An arginine stands on a strand of the bacterial DUF3224 domain-containing protein, the target here, in a site it shares with methionines, leucines and a tyrosine. Its side chain offers a binder both a long stem to lean on and a positively charged tip.

The target's sequence: MQRIIGEFTVELTPQQDEKAMGRMLLSKAYSGDLSGNSFGQMLSVRTDEPGSAGYVAMETVTGSLAGKNGTFSLQHSGIMSRGEQQLTIVVVPDSATGELTGLYGNMQIQNVDGKHFYDFEYAFAK

The starting design, a 67-residue minibinder: SLGLFDDLTQEEYMEIVDKLQKIKRAIEAKLKEAEKKGSDEEIIKELEKERSEVMKLLGELEKFHPV

Computed backbone of the complex, before any changes:
């Protein structure tokens, strides 16, 4: 497995067509050894308990990974339980195209005062 | 520490995120223009401070959805 660290920016665009949950379009710009743009959507639920919430998201990245060009998709599943986070971000199996064909891996992210960082572990299957 | 956004409804949360992102974009546009025309360092520092304050607020909101 290879591991790269970099930054991204994200913008969320609220949609007001769901009453039971939040829906937002997401747009990201990745920088570093993973560079490019992604588009996707997020569904989320806030609760009355401070620090408890959940979200799922799908995004498709178009760009370059360590000099290889193509696209791939990421699936997010996140919960927070009274301040404690569990977050999984994985490459959707067989979603990659172009030079990225066979890509698999997982991502961790951090948000420090509104700045976003990624830690991407990846490999290529045959 | 005060949970500034703890009492928001989902709708209020979505509206505040949208508004703060618009404010951040406006500050970033001013920074781009100031850097392009070589504005005084103090002007750039103030704009950077304003952006940092908005980014901290966005960071607090995004704790629930860290995407």
């Amino acid at each position: 497995m290879q591991r790269i660290i970099g930054e991204f920016t994200v913008e969320l665009t609220p949609q007001q067509d769901e009453k039971a949950m939040g829906r937002m379009l997401l747009s990201k710009a990745y920088s570093g050894d993973l560079s490019g743009n992604s588009f996707g959507q997020m569904l989320s639920v806030r609760t009355d308990e401070p620090g408890s919430a959940g979200y799922v998201a799908m995004e498709t990245v178009t760009g370059s990974l360590a000099g290889k060009n193509g696209t791939f998709s990421l699936q997010h599943s996140g919960i927070m339980s009274r301040g404690e986070q569990q977050l999984t971000i994985v490459v959707v199996p067989d979603s990659a195209t172009g030079e990225l064909t066979g890509l698999y891996g997982n991502m961790q992210i951090q948000n420090v005062d509104g700045k976003h960082f990624y830690d991407f572990e990846y490999a290529f299957a045959k | 520490s005060l949970g500034l956004f703890d009492d928001l409804t989902q709708e209020e949360y979505m509206e505040i995120v949208d508004k703060l992102q618009k404010i951040k974009r406006a500050i970033e546009a001013k920074l781009k223009e100031a850097e392009k025309k070589g504005s005084d360092e103090e002007i750039i520092k103030e704009l950077e401070k304003e952006r940092s304050e908005v980014m901290k607020l966005l960071g607090e909101l995004e704790k629930f959805h860290p995407v």

Every structure and binding effect below is a computed estimate, and none has been measured.

The binder meets the target with two helices and loops near either end, and the arginine is the target's R46. Each trial edits the binder and compares it with the baseline, the best design so far.

Trial 1. True or false: R25Y with H65L strengthens predicted binding.

Result: False; predicted binding gets weaker. In the baseline, R25 on helix 1 forms a salt bridge with the target's E11, while H65 in the tail loop rests against target M42 and Y55. The edits remove a charge and a ring. Either loss could matter, but the variant cannot be placed reliably enough to tell.

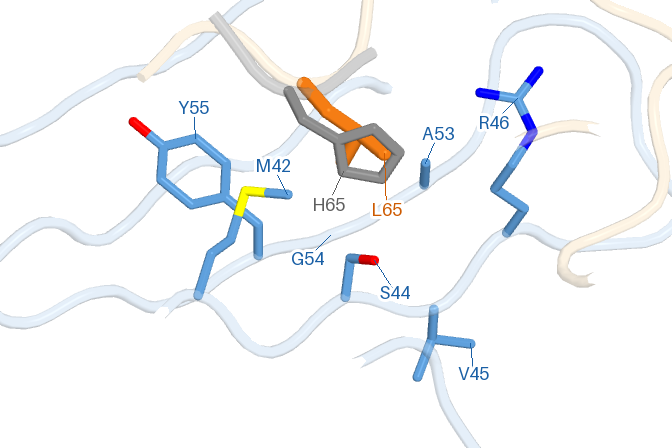
H65L beside target M42, R46 and Y55, with the old side chain in gray, the new one in orange and target residues in blue. Throughout, dashed lines are the polar contacts of just the one model drawn; only those that persist from model to model count as bonds in the text.

Trial 2. Is the variant with T9Q and K56R predicted to be the better binder?

Result: No, it is predicted to be comparable, and the baseline stays. Loop position 9 only grazes the target's R46 with either side chain. On helix 2, K56 lies against target D113, whereas arginine keeps the charge but just brushes D113 and G114.

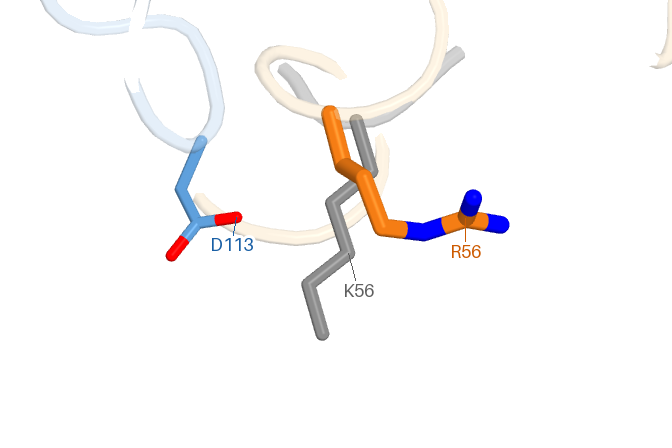
K56R beside the target's D113.

Trial 3. Where does Q21W with K24W stand relative to the baseline?

Result: Far behind in predicted binding. On helix 1, Q21 contacts the target's E11 and L12 and hydrogen-bonds to the L12 backbone, while K24 hardly reaches target V10. The variant has no dependable pose. Two bulky rings may fit poorly along this strand, and tryptophan is unlikely to reproduce the glutamine's bond.

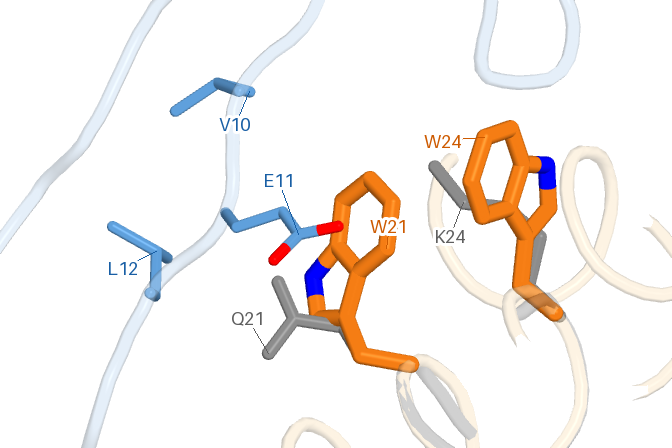
Q21W and K24W laid onto the earlier design's pose, near target V10, E11 and L12.

Trial 4. True or false: Q10L with G59L improves modelled binding.

Result: False; modelled binding weakens. Q10 on helix 1 hydrogen-bonds to the target's S44 and R46 backbone. Leucine's side chain can do neither, and settles against target M21 and G22. On helix 2, L59 meets target G114, while the binder's E62 and K63 lose their hydrogen bonds. The new packing seems a poor exchange for these polar links.

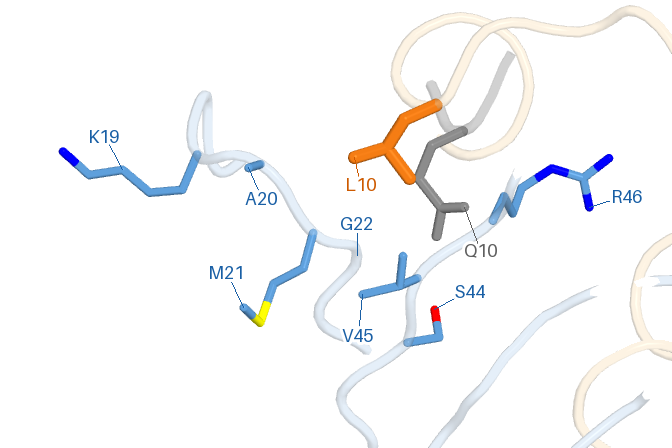
Q10L among target residues including M21, G22, S44 and R46.

Trial 5. Are F5E and D18M expected to make a better binder?

Result: No, a worse one is predicted. Loop residue F5 bonds through its backbone to the target's R46, and D18 on helix 1 sits against target P14. Glutamate could make the same backbone bond, and the variant's placement is uncertain, so the contacts leave this loss unexplained.

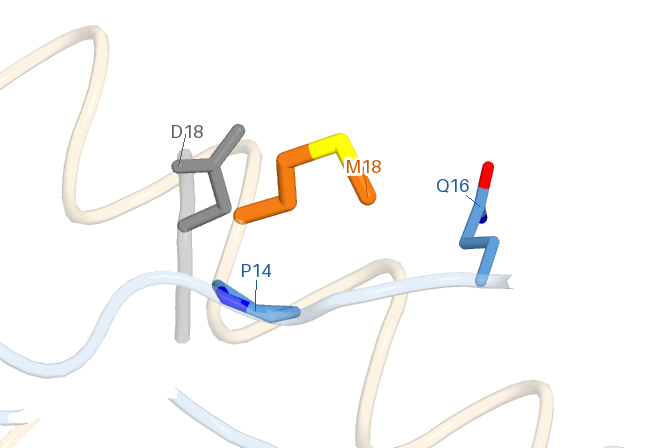
D18M next to target P14 and Q16.

Trial 6. How does M14E with H65F compare with the baseline?

Result: It is predicted to come out ahead, and both edits are carried forward. H65 touches the target's M42 and Y55; phenylalanine keeps both and adds target S44, R46, A53 and G54. The larger, nonpolar ring plausibly fills this partly greasy patch better. On helix 1, E14 retains methionine's contacts with target P14 and M24 but loses G22. The ring is the tempting explanation, though the two edits cannot be separated.

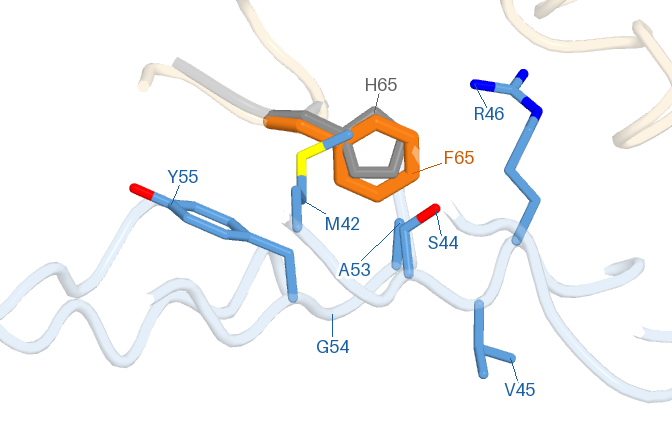
H65F with target M42, S44, R46, A53, G54 and Y55.

Trial 7. True or false: V17E with K63H tightens predicted binding.

Result: False; predicted binding is much weaker, with no trustworthy pose. V17 on helix 1 lies against the target's L12, and K63 on helix 2 makes a backbone hydrogen bond to target Q85. Putting a charge against leucine is a likely cost, although the histidine may contribute too.

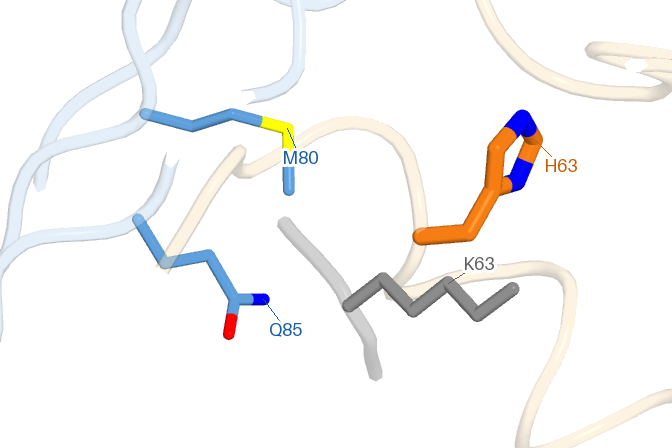
K63H laid onto the earlier design's pose, near target M80 and Q85.

Trial 8. Is the variant carrying L8Q and F64L predicted to bind better?

Result: No, it is predicted to be far worse. Loop position 8 keeps its backbone bond to the target's R46. At the end of helix 2, F64 contacts target R46, A53 and M80, and leucine trades M80 for G51. Elsewhere, binder Q10 loses its bond to target S44. New links, including a salt bridge from binder K24 to target E11, apparently fail to compensate.

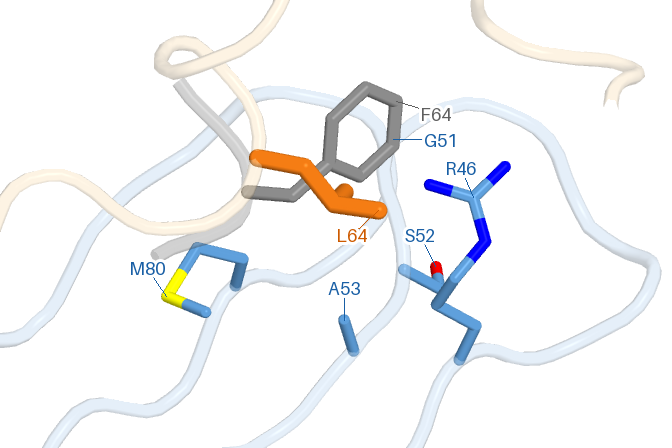
F64L near target R46, G51, A53 and M80.

Trial 9. Where do G59E and F64W leave the design against the baseline?

Result: Far behind, by the prediction. Tryptophan also gives up the target's M80 for G51. Glutamate presses on target G114, which G59 only skims, and binder M55 loses its own contact there. Crowding at position 59 is one possible cause, and binder Q21 also stops packing against target L12.

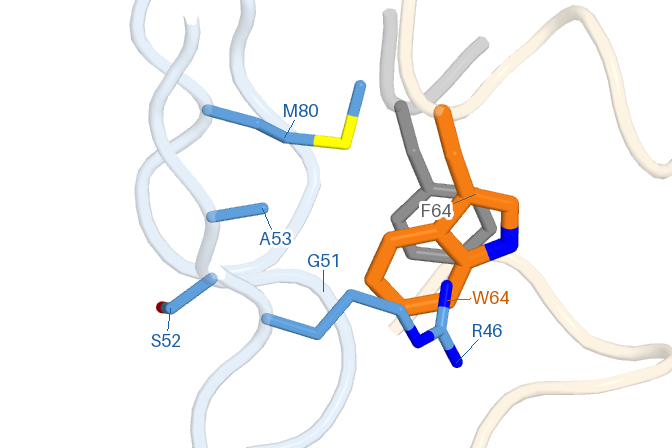
F64W near target R46, G51, A53 and M80.

Trial 10. True or false: Y13W with D18E strengthens computed binding.

Result: True, computed binding improves, and both edits join the baseline. These helix 1 positions keep their target partners, M24 and R46 for position 13 and P14 for position 18. A broader ring and a longer acid may simply fit the same surfaces better. In the tail, P66 gains contact with target L87, and V67 a backbone hydrogen bond to target Y55.

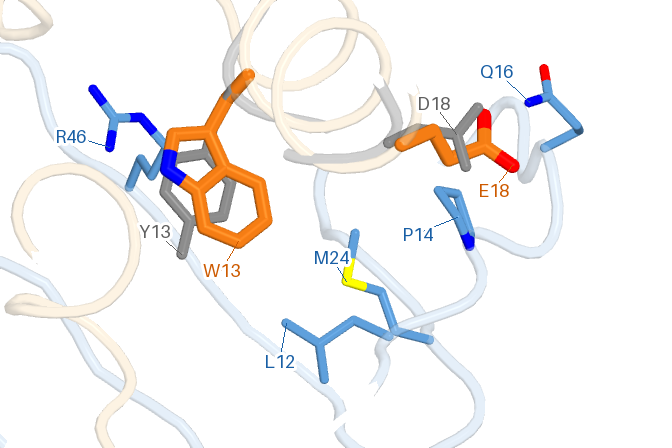
Y13W and D18E with target L12, P14, Q16, M24 and R46.

Trial 11. Should Q21M with F65Y be expected to bind better?

Result: No, the prediction is far worse. Methionine lies along the target's E11 and L12 but lacks glutamine's hydrogen bond to the L12 backbone. Tyrosine stays in phenylalanine's patch, adding target M24 while losing A53 and G54. The missing bond is a reasonable suspect, but the added hydroxyl could also be awkward in this setting.

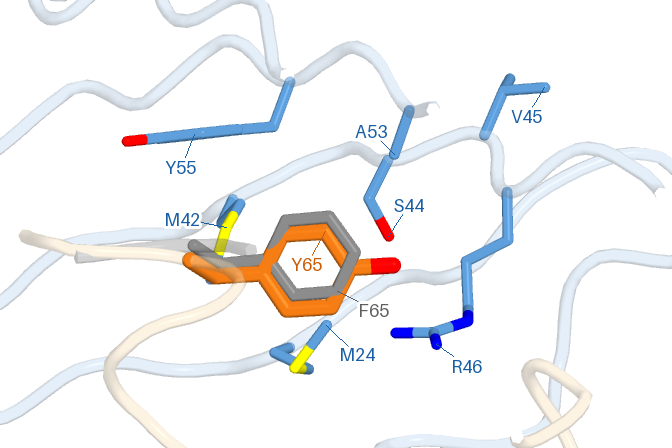
F65Y among target M24, M42, S44, R46, A53 and Y55.

Trial 12. Where does E14M with F64L stand relative to the baseline?

Result: Behind in predicted binding. Restoring methionine recovers contact with the target's G22. Leucine touches target G51, A53 and M80, where F64 in this baseline touches only A53. Despite these additions, the tail loses the P66 contact with target L87 and the V67 bond to target Y55, which may matter more.

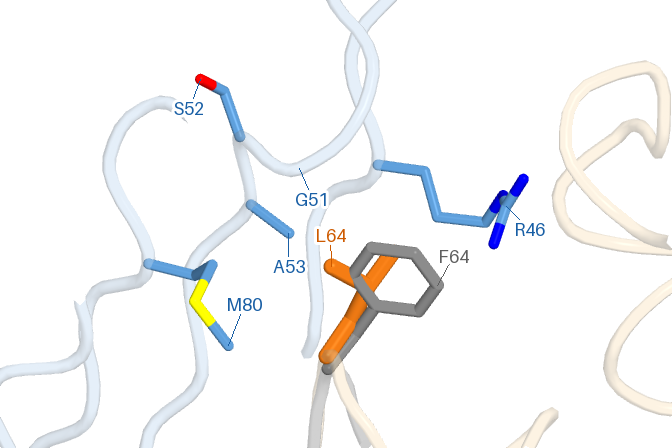
F64L alongside target R46, G51, S52, A53 and M80.

Trial 13. True or false: E18I with K56L improves predicted binding.

Result: False; predicted binding weakens. Isoleucine still rests on the target's P14, but leucine scarcely reaches target D113 and removes a positive charge beside that acid, perhaps a useful attraction. The same tail contacts with target L87 and Y55 disappear again.

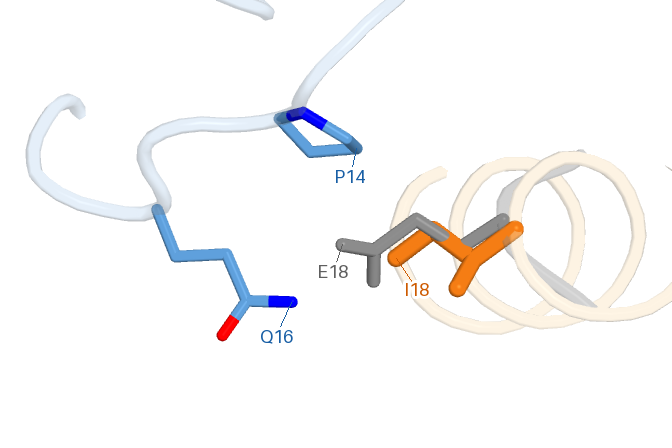
E18I next to target P14 and Q16.

Trial 14. Is the variant with Q21K and F65L predicted to be the stronger binder?

Result: No, it is predicted to be much weaker. The edits remove both the amide that bonds to the target's L12 backbone and the ring that sits among target M42, R46 and Y55. No reliable pose emerges, so the loss of two anchors is only an inference.

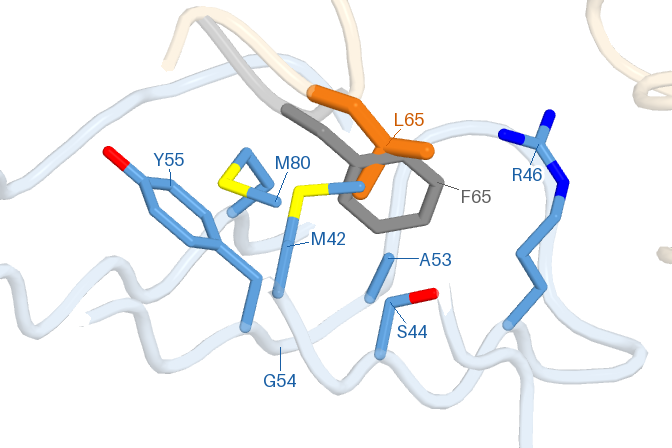
F65L with target M42, S44, R46, Y55 and M80.

Trial 15. How does V17F with E18L fare against the baseline?

Result: It falls behind in modelled binding. Phenylalanine keeps valine's contact with the target's L12, and leucine keeps glutamate's with target P14, so the greasier side chains find no new partners. In the tail, F65 loses target G54 and P66 loses target L87, suggesting a shift in how the binder sits.

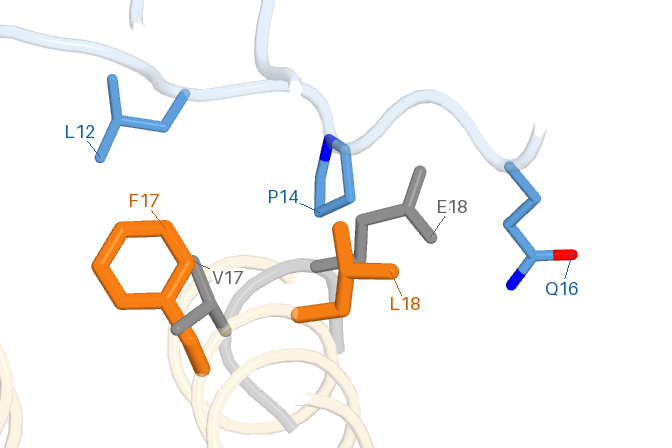
V17F and E18L near target L12, P14 and Q16.

Trial 16. True or false: G59L with E62R strengthens predicted binding.

Result: False; predicted binding drops sharply. E62 on helix 2 hydrogen-bonds to the target's N111 and H116. Arginine reverses the charge, loses both bonds and lies against target L12 instead. Leucine at 59 adds packing with target N111 and G114, though possibly where there is little room.

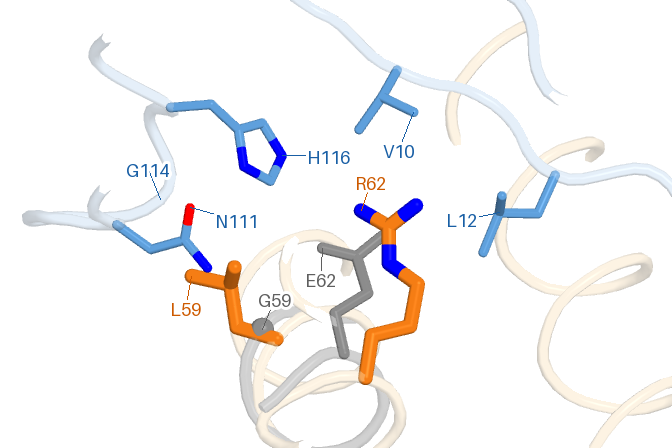
G59L and E62R among target V10, L12, N111, G114 and H116.

Trial 17. Is the variant with F64D and F65Y predicted to be the better binder?

Result: Yes, it is predicted to be better, and both edits are kept. Aspartate exchanges contact with the target's A53 for a salt bridge to R46. Tyrosine hydrogen-bonds to the same arginine while nestling against target M24, M42, S44 and A53. Binder G59 and P66 also gain backbone bonds to target N111 and Y55, respectively. F65Y was part of a large loss alongside Q21M, so its value may depend on keeping Q21, having D64 next door, or both.

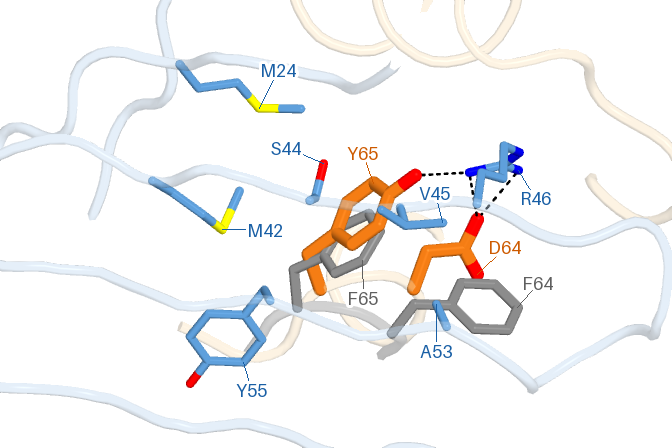
F64D and F65Y with target M24, M42, S44, R46, A53 and Y55.

That design is the best overall. It carries Y13W, M14E, D18E, F64D and H65Y, has a confidently modelled interface, and is predicted to bind far better than the start.

Its sequence: SLGLFDDLTQEEWEEIVEKLQKIKRAIEAKLKEAEKKGSDEEIIKELEKERSEVMKLLGELEKDYPV

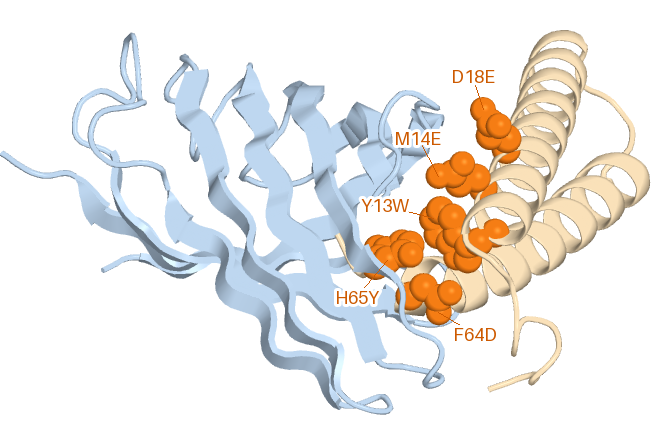
The whole final complex, with the target in pale blue, the binder in pale orange and side chains that differ from the start as orange spheres.

So what does this target want? Because the edits come in pairs, lessons about single positions are inferences. The predictions favor surrounding the target's R46, with Q10 and a broad ring at binder position 13 lying against it and an acid at 64 pairing with its charge. At 65 they favor an aromatic ring over target M42, either phenylalanine or, alongside D64, tyrosine. The binder's P66 and V67 then cover the hydrophobic surface around target Y55.

Along helix 1, the favored design has glutamates at 14 and 18 beside target P14, a small nonpolar valine at 17, glutamine at 21 for the target's L12 backbone, and arginine at 25 for target E11. Along helix 2, it keeps lysine at 56 near target D113, glycine at 59, and glutamate at 62 for target H116.

The predictions argue against leucine at 65, leucine or tryptophan at 64, bulk at 59, charge or bulk at 17, and replacing the hydrogen-bonding side chains at 10, 21 and 62. They favor added nonpolar surface mainly where an aromatic ring already sits, with the surrounding polar side chains matched to partners on the target.